# Tuning a nanobody against a plasmid maintenance system killer protein

A phenylalanine on a helix offers its greasy ring at one site on the bacterial protein known as plasmid maintenance system killer. The site also takes in the start of the protein's chain and a second helix bearing charged residues. Our binder is a nanobody, a single antibody domain with three binding loops, CDR1 to CDR3. Every structure and binding effect here is computed, not measured.

Target sequence: MIVSFRHKGLAKLFASGSSPKVAPALHNRCLRILDALDAASAPGGMNFPGFDFHALNGFNPTRYTVHVNGPWCITFEFEGENAARVDLEQYH

Starting nanobody: QLQLVESGGGLVQAGGSMRLSCAASGSSNSNIWGWHRQAPGKQRELVAAIVGENTVYDDSVKGRFTISRDNTKNTVYLQMNSLKVEDTAVYYCARIKSPLSGSAYWGQGTQVTVSS

This is the structural model for those sequences.
Amino acid sequence: MIVSFRHKGLAKLFASGSSPKVAPALHNRCLRILDALDAASAPGGMNFPGFDFHALNGFNPTRYTVHVNGPWCITFEFEGENAARVDLEQYH
Amino acid sequence: QLQLVESGGGLVQAGGSMRLSCAASGSSNSNIWGWHRQAPGKQRELVAAIVGENTVYDDSVKGRFTISRDNTKNTVYLQMNSLKVEDTAVYYCARIKSPLSGSAYWGQGTQVTVSS
Repeated sequence: MIVSFRHKGLAKLFASGSSPKVAPALHNRCLRILDALDAASAPGGMNFPGFDFHALNGFNPTRYTVHVNGPWCITFEFEGENAARVDLEQYH
Repeated sequence: QLQLVESGGGLVQAGGSMRLSCAASGSSNSNIWGWHRQAPGKQRELVAAIVGENTVYDDSVKGRFTISRDNTKNTVYLQMNSLKVEDTAVYYCARIKSPLSGSAYWGQGTQVTVSS
């Protein structure tokens, strides 16, 4: 279950299905990732084909990433069975 | 099975205040408490929501409306201050499972009418 977001526009997207702070082209893909994340009980539950799920180097606690589209990724941590500090980030 | 029981709607003058309540009975896997509204001839829109530890607001109500919850009563509230005629709508309480699939539990809605 998702318990916290760093990205407030992503939180609004998850709550309502739209957000003015997230490009409309990303909405459906972000929502699919967030639905999967809310249902996951461990980071490995995000290891779906096409998600490019992996751990990011150099973070403590470990941060994970899933690919959205182009340079955009959703990143997160796990606290027990809960996803936390969920963010929408641009990088490689 | 989840049931949502709303209270607090009615008629209020512009500049006034009103508090909506929504008590849930039963259990849900939903991570989202929401207040939505639908004005005549318009689509239903988000007003405020609680998602985990986060609160979110539509820009049109930010600073005037406050969503809160009491987990011991399984109840969500919407405090509405500085009401405007534009806030006139049917207000719906929701527990949303997935906005993408549209899977949600909705209350019956309560009319809020703001007169000038």

Numbering runs sequentially along each chain, without an antibody scheme. The phenylalanine is target F14, and binder I32 and V51 rest against it. Each candidate makes substitutions in the reference, the best nanobody so far, and they carry forward only if it becomes the new reference.

Candidate 1 is N31M+D58E. In CDR1, N31 lies against target M1 and hydrogen-bonds to target D38 and the I2 backbone, while D58 in CDR2 forms a salt bridge with target K12. Computed binding goes down. E58 keeps the bridge, but M31 retains only the M1 contact, so the lost hydrogen bonds are the likelier cost.

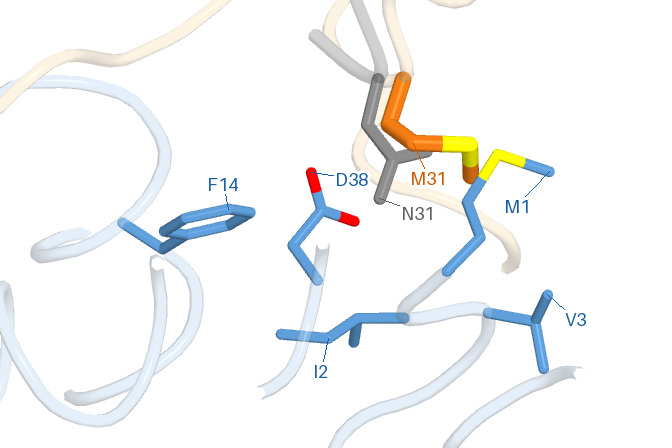
N31M near target M1, I2 and D38, with the old side chain gray, the new one orange and target residues blue. Only one of the repeated predictions is pictured each time, with dashes for its possible hydrogen bonds; only those that persist from model to model count as bonds in the text.

Candidate 2, D58L+L100V, changes the aspartate paired with target K12 and the CDR3 leucine resting on target L31 and R32. It scores far below the reference. L58 only grazes K12, V100 reaches L31 alone, and binder N31 loses its hydrogen bond to target D38. A new contact between binder P99 and target F14 apparently cannot compensate.

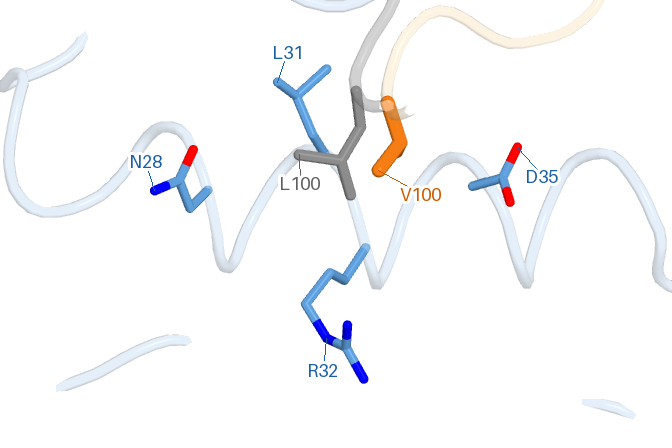
L100V beside target N28, L31, R32 and D35.

Candidate 3 carries I32Y+E53V. I32 in CDR1 sits against target F14 and A15, and E53 in CDR2 shares a backbone hydrogen bond with target V3. The pair is predicted to be severely damaging. No reliable bound arrangement emerges, so the new contacts are unknown. Tyrosine may be too large for the space beside F14.

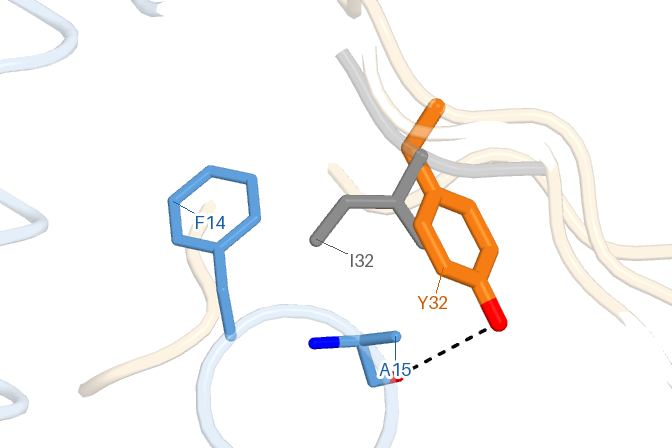
I32Y with target F14 and A15.

Candidate 4 alters CDR3 with P99A+S101R. P99 leans on target S16, while S101 has no lasting partner. Computed binding goes up, and this becomes the reference. A99 keeps the S16 contact, R101 brushes target D35, and binder E53 now meets target S4. Removing proline may relax the loop, or arginine may benefit from the nearby acid, but the effects cannot be separated.

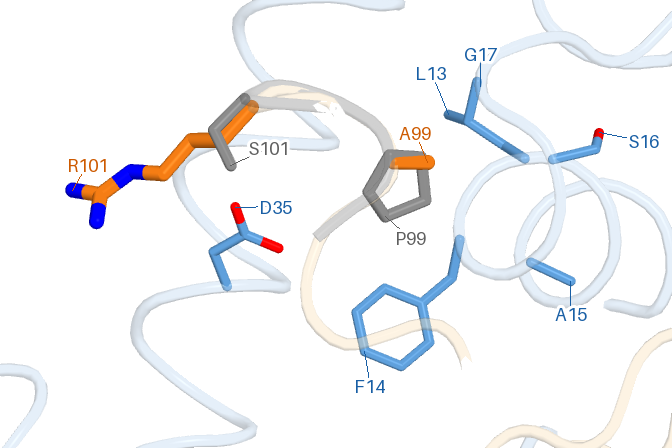
P99A+S101R near target S16 and D35.

Candidate 5 is S30M+N54F. S30 in CDR1 skims target M1, and N54 in CDR2 lies against target F5 and hydrogen-bonds to its backbone. The design ranks much lower. M30 finds no stable partner. F54 touches target S4, F5 and A11 but cannot make the hydrogen bond, and binder E53 loses its hold on target V3 and S4. Greasy contact seems a poor trade for bonds to the target backbone.

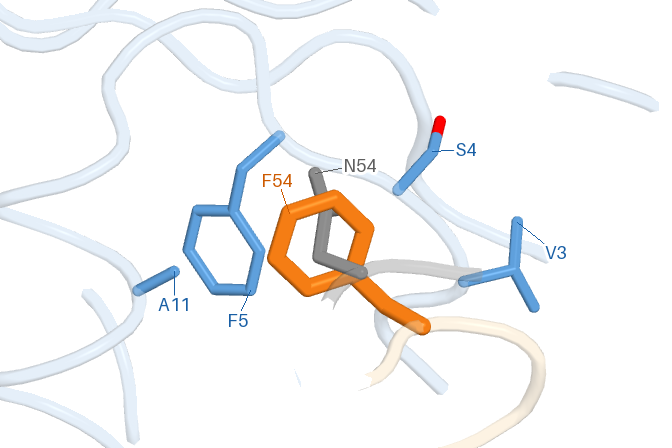
N54F among target V3, S4, F5 and A11.

Candidate 6, I32K+K97R, replaces the isoleucine on target F14 and A15 along with a CDR3 lysine that has no regular partner. It is predicted to diminish binding. K32 keeps F14 but loses A15, and R97 stays unengaged. A charged side chain probably suits this nonpolar patch poorly.

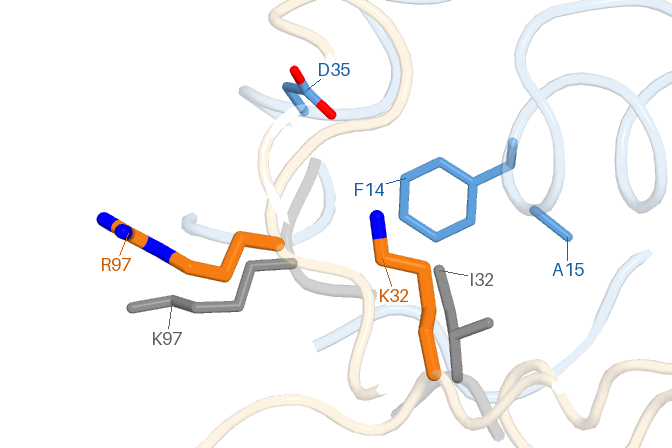
I32K+K97R with target F14, A15 and D35.

Candidate 7 makes I96L+A104G in CDR3. I96 has only a glancing contact with target A15, and A104 has no consistent one. It scores above the reference and takes its place. Neither new residue holds the target, but binder L46 and V56 gain contact with A15 and binder N31 settles against target D38, while binder L100 leaves target R32. The benefit may come indirectly, through how the nanobody sits.

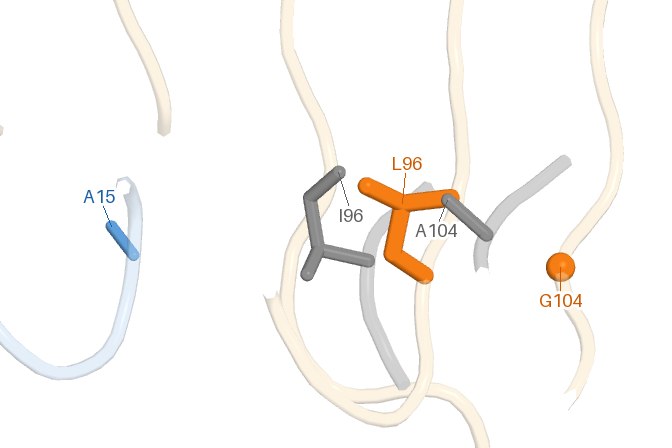
I96L+A104G with target A15.

Candidate 8 brings V56Y+Y57H to CDR2. V56 nestles among target A11, K12 and A15, and the backbone of Y57 hydrogen-bonds to that lysine. Computed binding goes down sharply. Y56 touches only K12 and H57 disengages. In the binder's framework, D59 loses a salt bridge to K12 and L46 loses contact with A15. A bulky ring at 56 plausibly pushes this face off the helix.

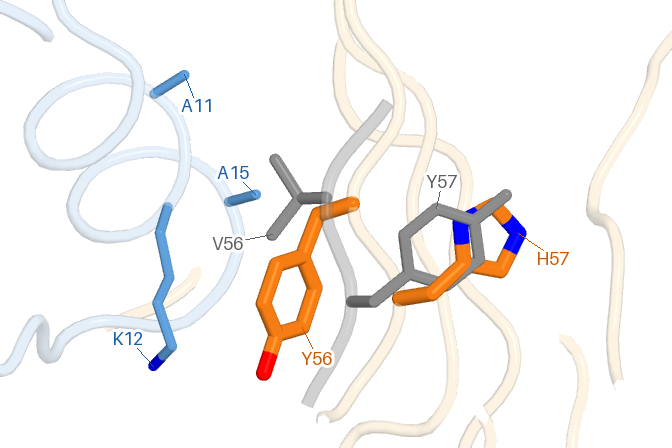
V56Y+Y57H beside target A11, K12 and A15.

Candidate 9 is S98A+R101E. S98 in CDR3 hydrogen-bonds to target D35, while R101 sits near another positive charge, target R32. The pair ranks lower. A98 makes only faint contact with D35, and E101 has no dependable partner. Losing the serine hydroxyl may outweigh any relief from repulsion, though the glutamate could carry its own cost.

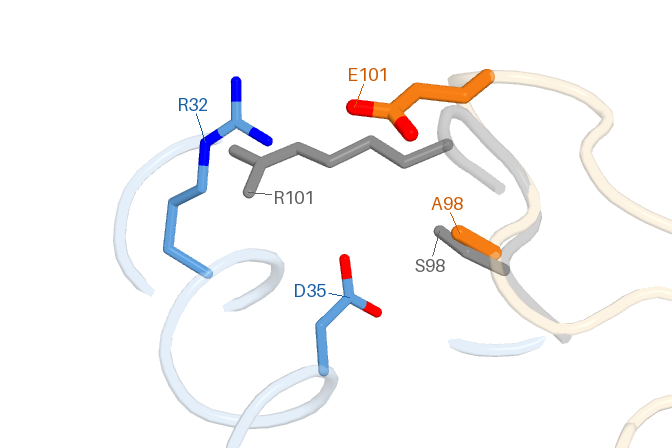
S98A+R101E near target R32 and D35.

Candidate 10 combines N31F+G52D. N31 contacts target M1 and bonds to target I2 and D38, while G52 in CDR2 lightly brushes target I2 and V3. This is predicted to diminish binding greatly, and the model cannot place the nanobody with confidence. Phenylalanine lacks the amide's bonding groups, and aspartate may crowd the start of the target chain, so either could be responsible.

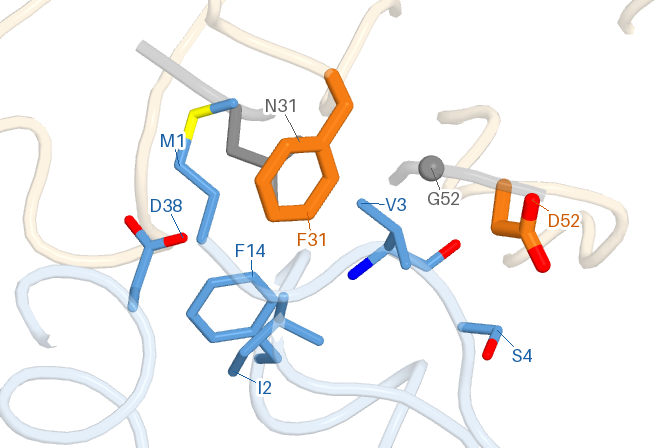
N31F+G52D with target M1, I2, V3 and D38.

Candidate 11, N54I+R101E, replaces the asparagine bonded to the backbone of target F5 and the arginine near target R32. It scores far below the reference. I54 still touches F5 but without the hydrogen bond, and E101 makes no lasting contact. Binder V56 loses target A15, although binder D58 gains a bridge to target K12. The missing bond at 54 is again a likely contributor.

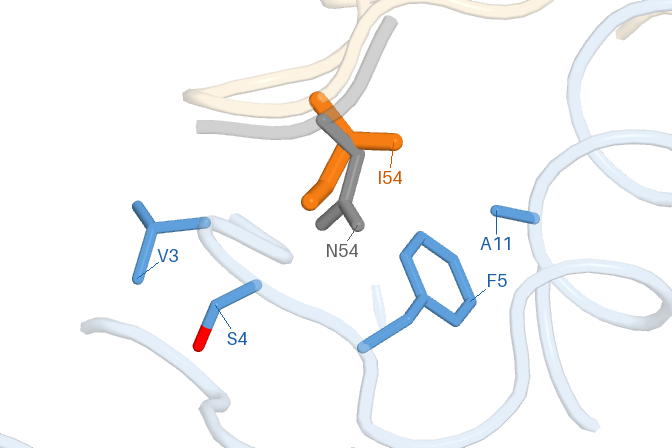
N54I among target V3, S4, F5 and A11.

Candidate 12 is G52W+A99F. G52 lies just within reach of target I2 and V3, and A99 rests on target S16. The combination is predicted to be highly damaging. With no trustworthy complex to inspect, crowding is only a guess, but both substitutions put large rings where very small residues sit.

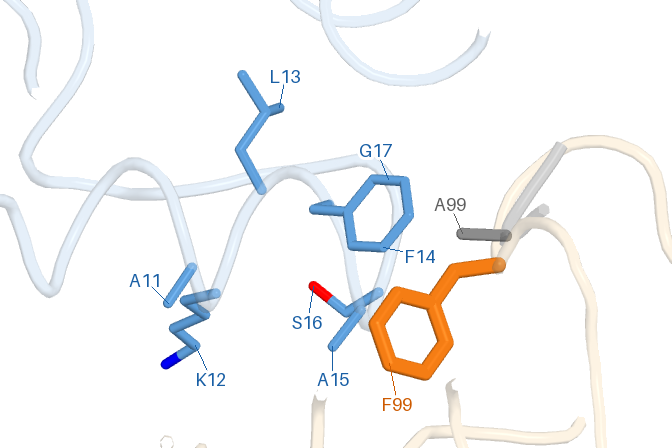
A99F laid onto the reference's pose, near target F14, A15, S16 and G17.

Candidate 13 carries G52F+D58W. Both original residues make only light contact in this reference, G52 with target I2 and V3, and D58 with target K12. It ranks far lower, and its placement is uncertain. Aspartate, tryptophan and phenylalanine at 52 all accompany this result, suggesting that the loop needs glycine's size or flexibility, although each comes with a second substitution.

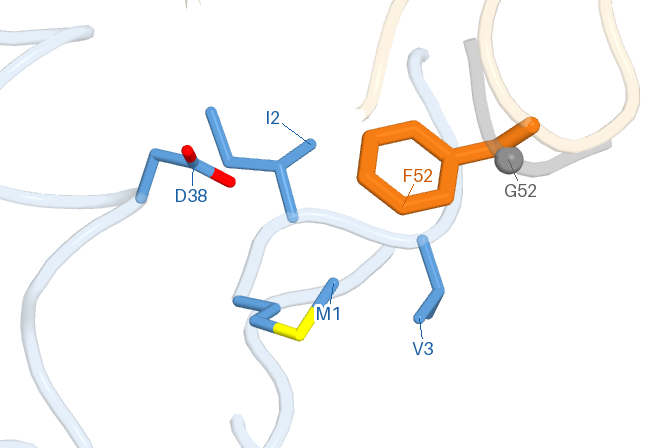
G52F near target M1, I2, V3 and D38.

Candidate 14, S30Y+L96I, puts a ring in CDR1 and restores the original isoleucine at 96. Neither outgoing residue engages the target consistently. The pair is predicted to boost binding and becomes the reference. Y30 and I96 also lack stable target partners, so the contacts do not explain the gain.

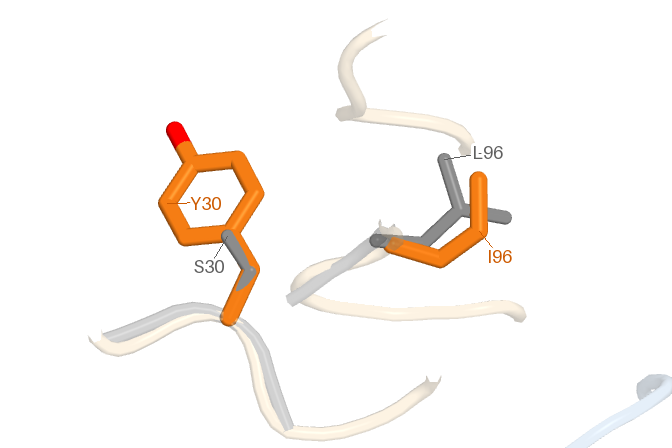
S30Y+L96I, with no target residue close enough to draw.

Candidate 15 is V51T+L100I. V51 in CDR2 sits against target F5 and F14, and L100 against target L31. Computed binding goes down. I100 keeps L31 and binder N54 picks up target A11, but T51 loses F5. Threonine is about the size of valine, so its polar hydroxyl may be what these aromatic rings disfavor.

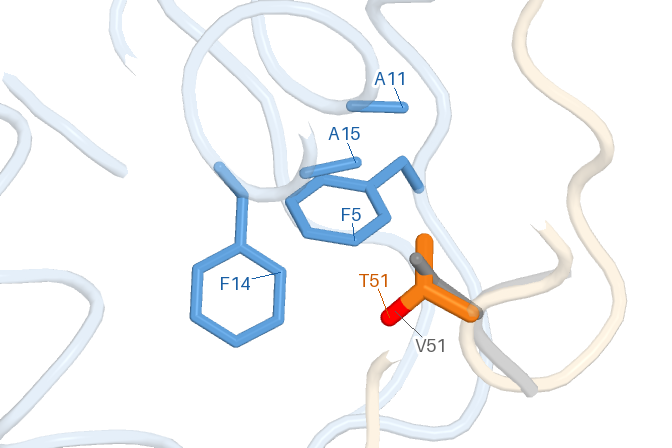
V51T beside target F5, A11, F14 and A15.

Candidate 16, N54Y+A99P, changes the asparagine bonded to target F5 and the alanine on target S16. It scores below the reference. P99 spreads across target F14, S16, G17 and L31, while Y54 touches target F5 and A11 without the backbone bond. The salt bridge to target K12 shifts from binder D59 to D58, and binder K62 approaches the like-charged target K8. Broader contact apparently does not repay the lost bond and possible repulsion.

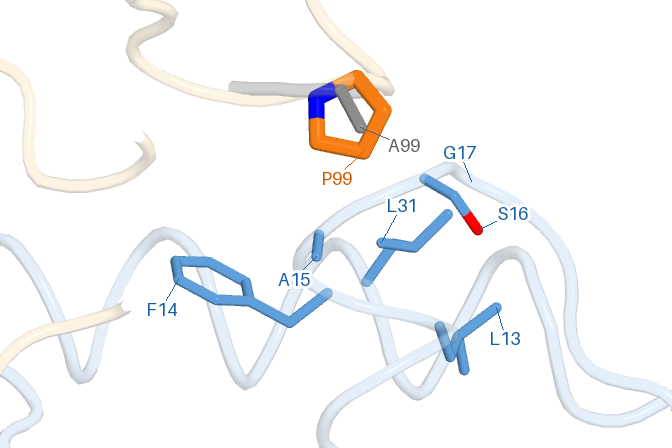
A99P near target F14, S16, G17 and L31.

Candidate 17 makes I32L+V56P. I32 covers target F14 and A15, and V56 covers target A11, K12 and A15. The design ranks lower. Both new residues keep those partners, and extra contacts appear elsewhere, including binder S98 with target F14. The contacts leave the drop unexplained, though leucine's different branching or proline's rigid backbone could matter.

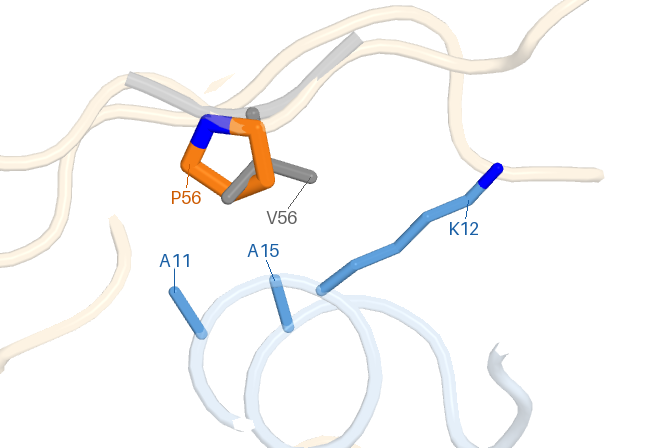
V56P beside target A11, K12 and A15.

Candidate 18 is N54D+L100H. N54 bonds to the backbone of target F5, and L100 leans on target L31. The pair is predicted to be tolerated, ranking about level, and the reference stays. H100 keeps L31. D54 preserves the backbone bond, touches target S4 as binder E53 leaves it, and adds a salt bridge to target K8. As the only replacement at 54 that keeps the bond, aspartate supports the idea that this bond matters.

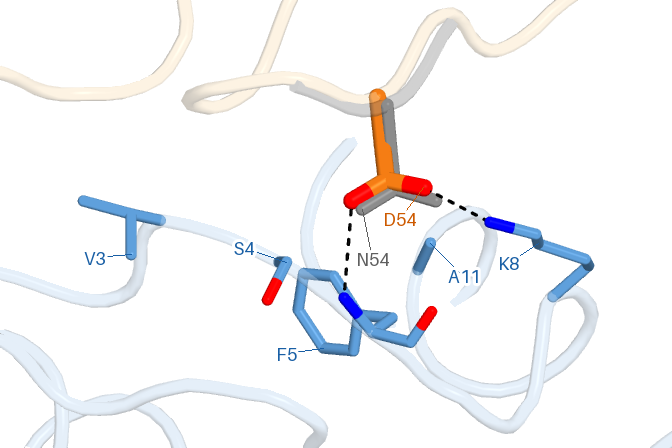
N54D among target S4, F5 and K8.

Candidate 19, A99L+L100K, replaces the CDR3 residues that rest on target S16 and L31. It is predicted to diminish binding. L99 still meets S16, but K100 gives up L31 and brings a positive charge close to target R32. Repulsion and lost nonpolar contact are the probable costs.

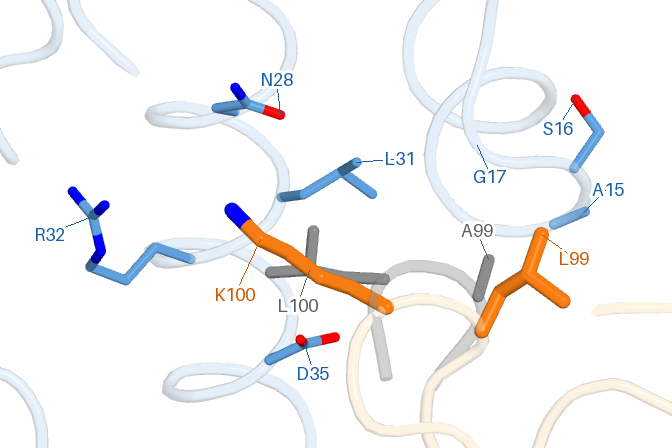
A99L+L100K near target S16, L31 and R32.

The best design overall is candidate 14, which differs from the start by S30Y+P99A+S101R+A104G. It ranks far higher than the starting nanobody, and its interface is predicted with confidence.

Final nanobody: QLQLVESGGGLVQAGGSMRLSCAASGSSNYNIWGWHRQAPGKQRELVAAIVGENTVYDDSVKGRFTISRDNTKNTVYLQMNSLKVEDTAVYYCARIKSALRGSGYWGQGTQVTVSS

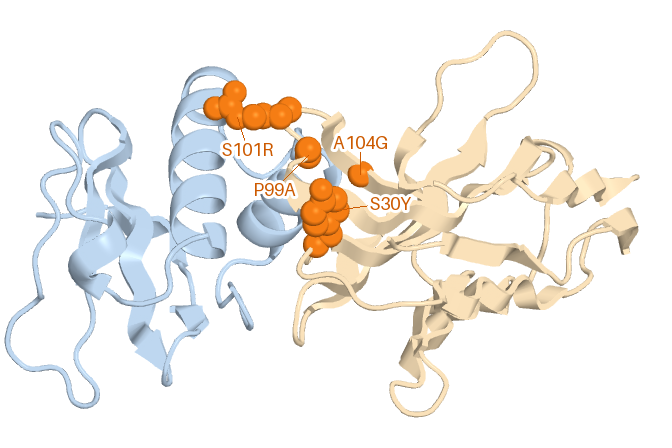
The final complex, with the target pale blue, the binder pale orange and side chains that differ from the start as orange spheres.

What does this target want from a binder? The predictions favor compact nonpolar side chains around target F14 and its helix: binder I32, V51 and V56, supported by L46. They also favor hydrogen bonds to the start of the target chain, made by the amide of binder N31, the backbone of E53, and asparagine or aspartate at 54. The target's charged residues have polar partners, with target D38 meeting binder N31, target D35 meeting binder S98, and target K12 meeting binder D59 and the Y57 backbone.

In CDR3, the favored combination has alanine at 99, arginine at 101 and glycine at 104, with leucine at 100 against target L31, where histidine also appears tolerable. The predictions discourage replacing binder G52, putting large rings at 31, 32 or 56, adding polarity at 32 or 51, trading the hydrogen bond at 54 for bulk, or placing lysine at 100. Because the substitutions come in pairs, these preferences remain inferences. The computed gains all leave the central contact residues in place and adjust the positions around them.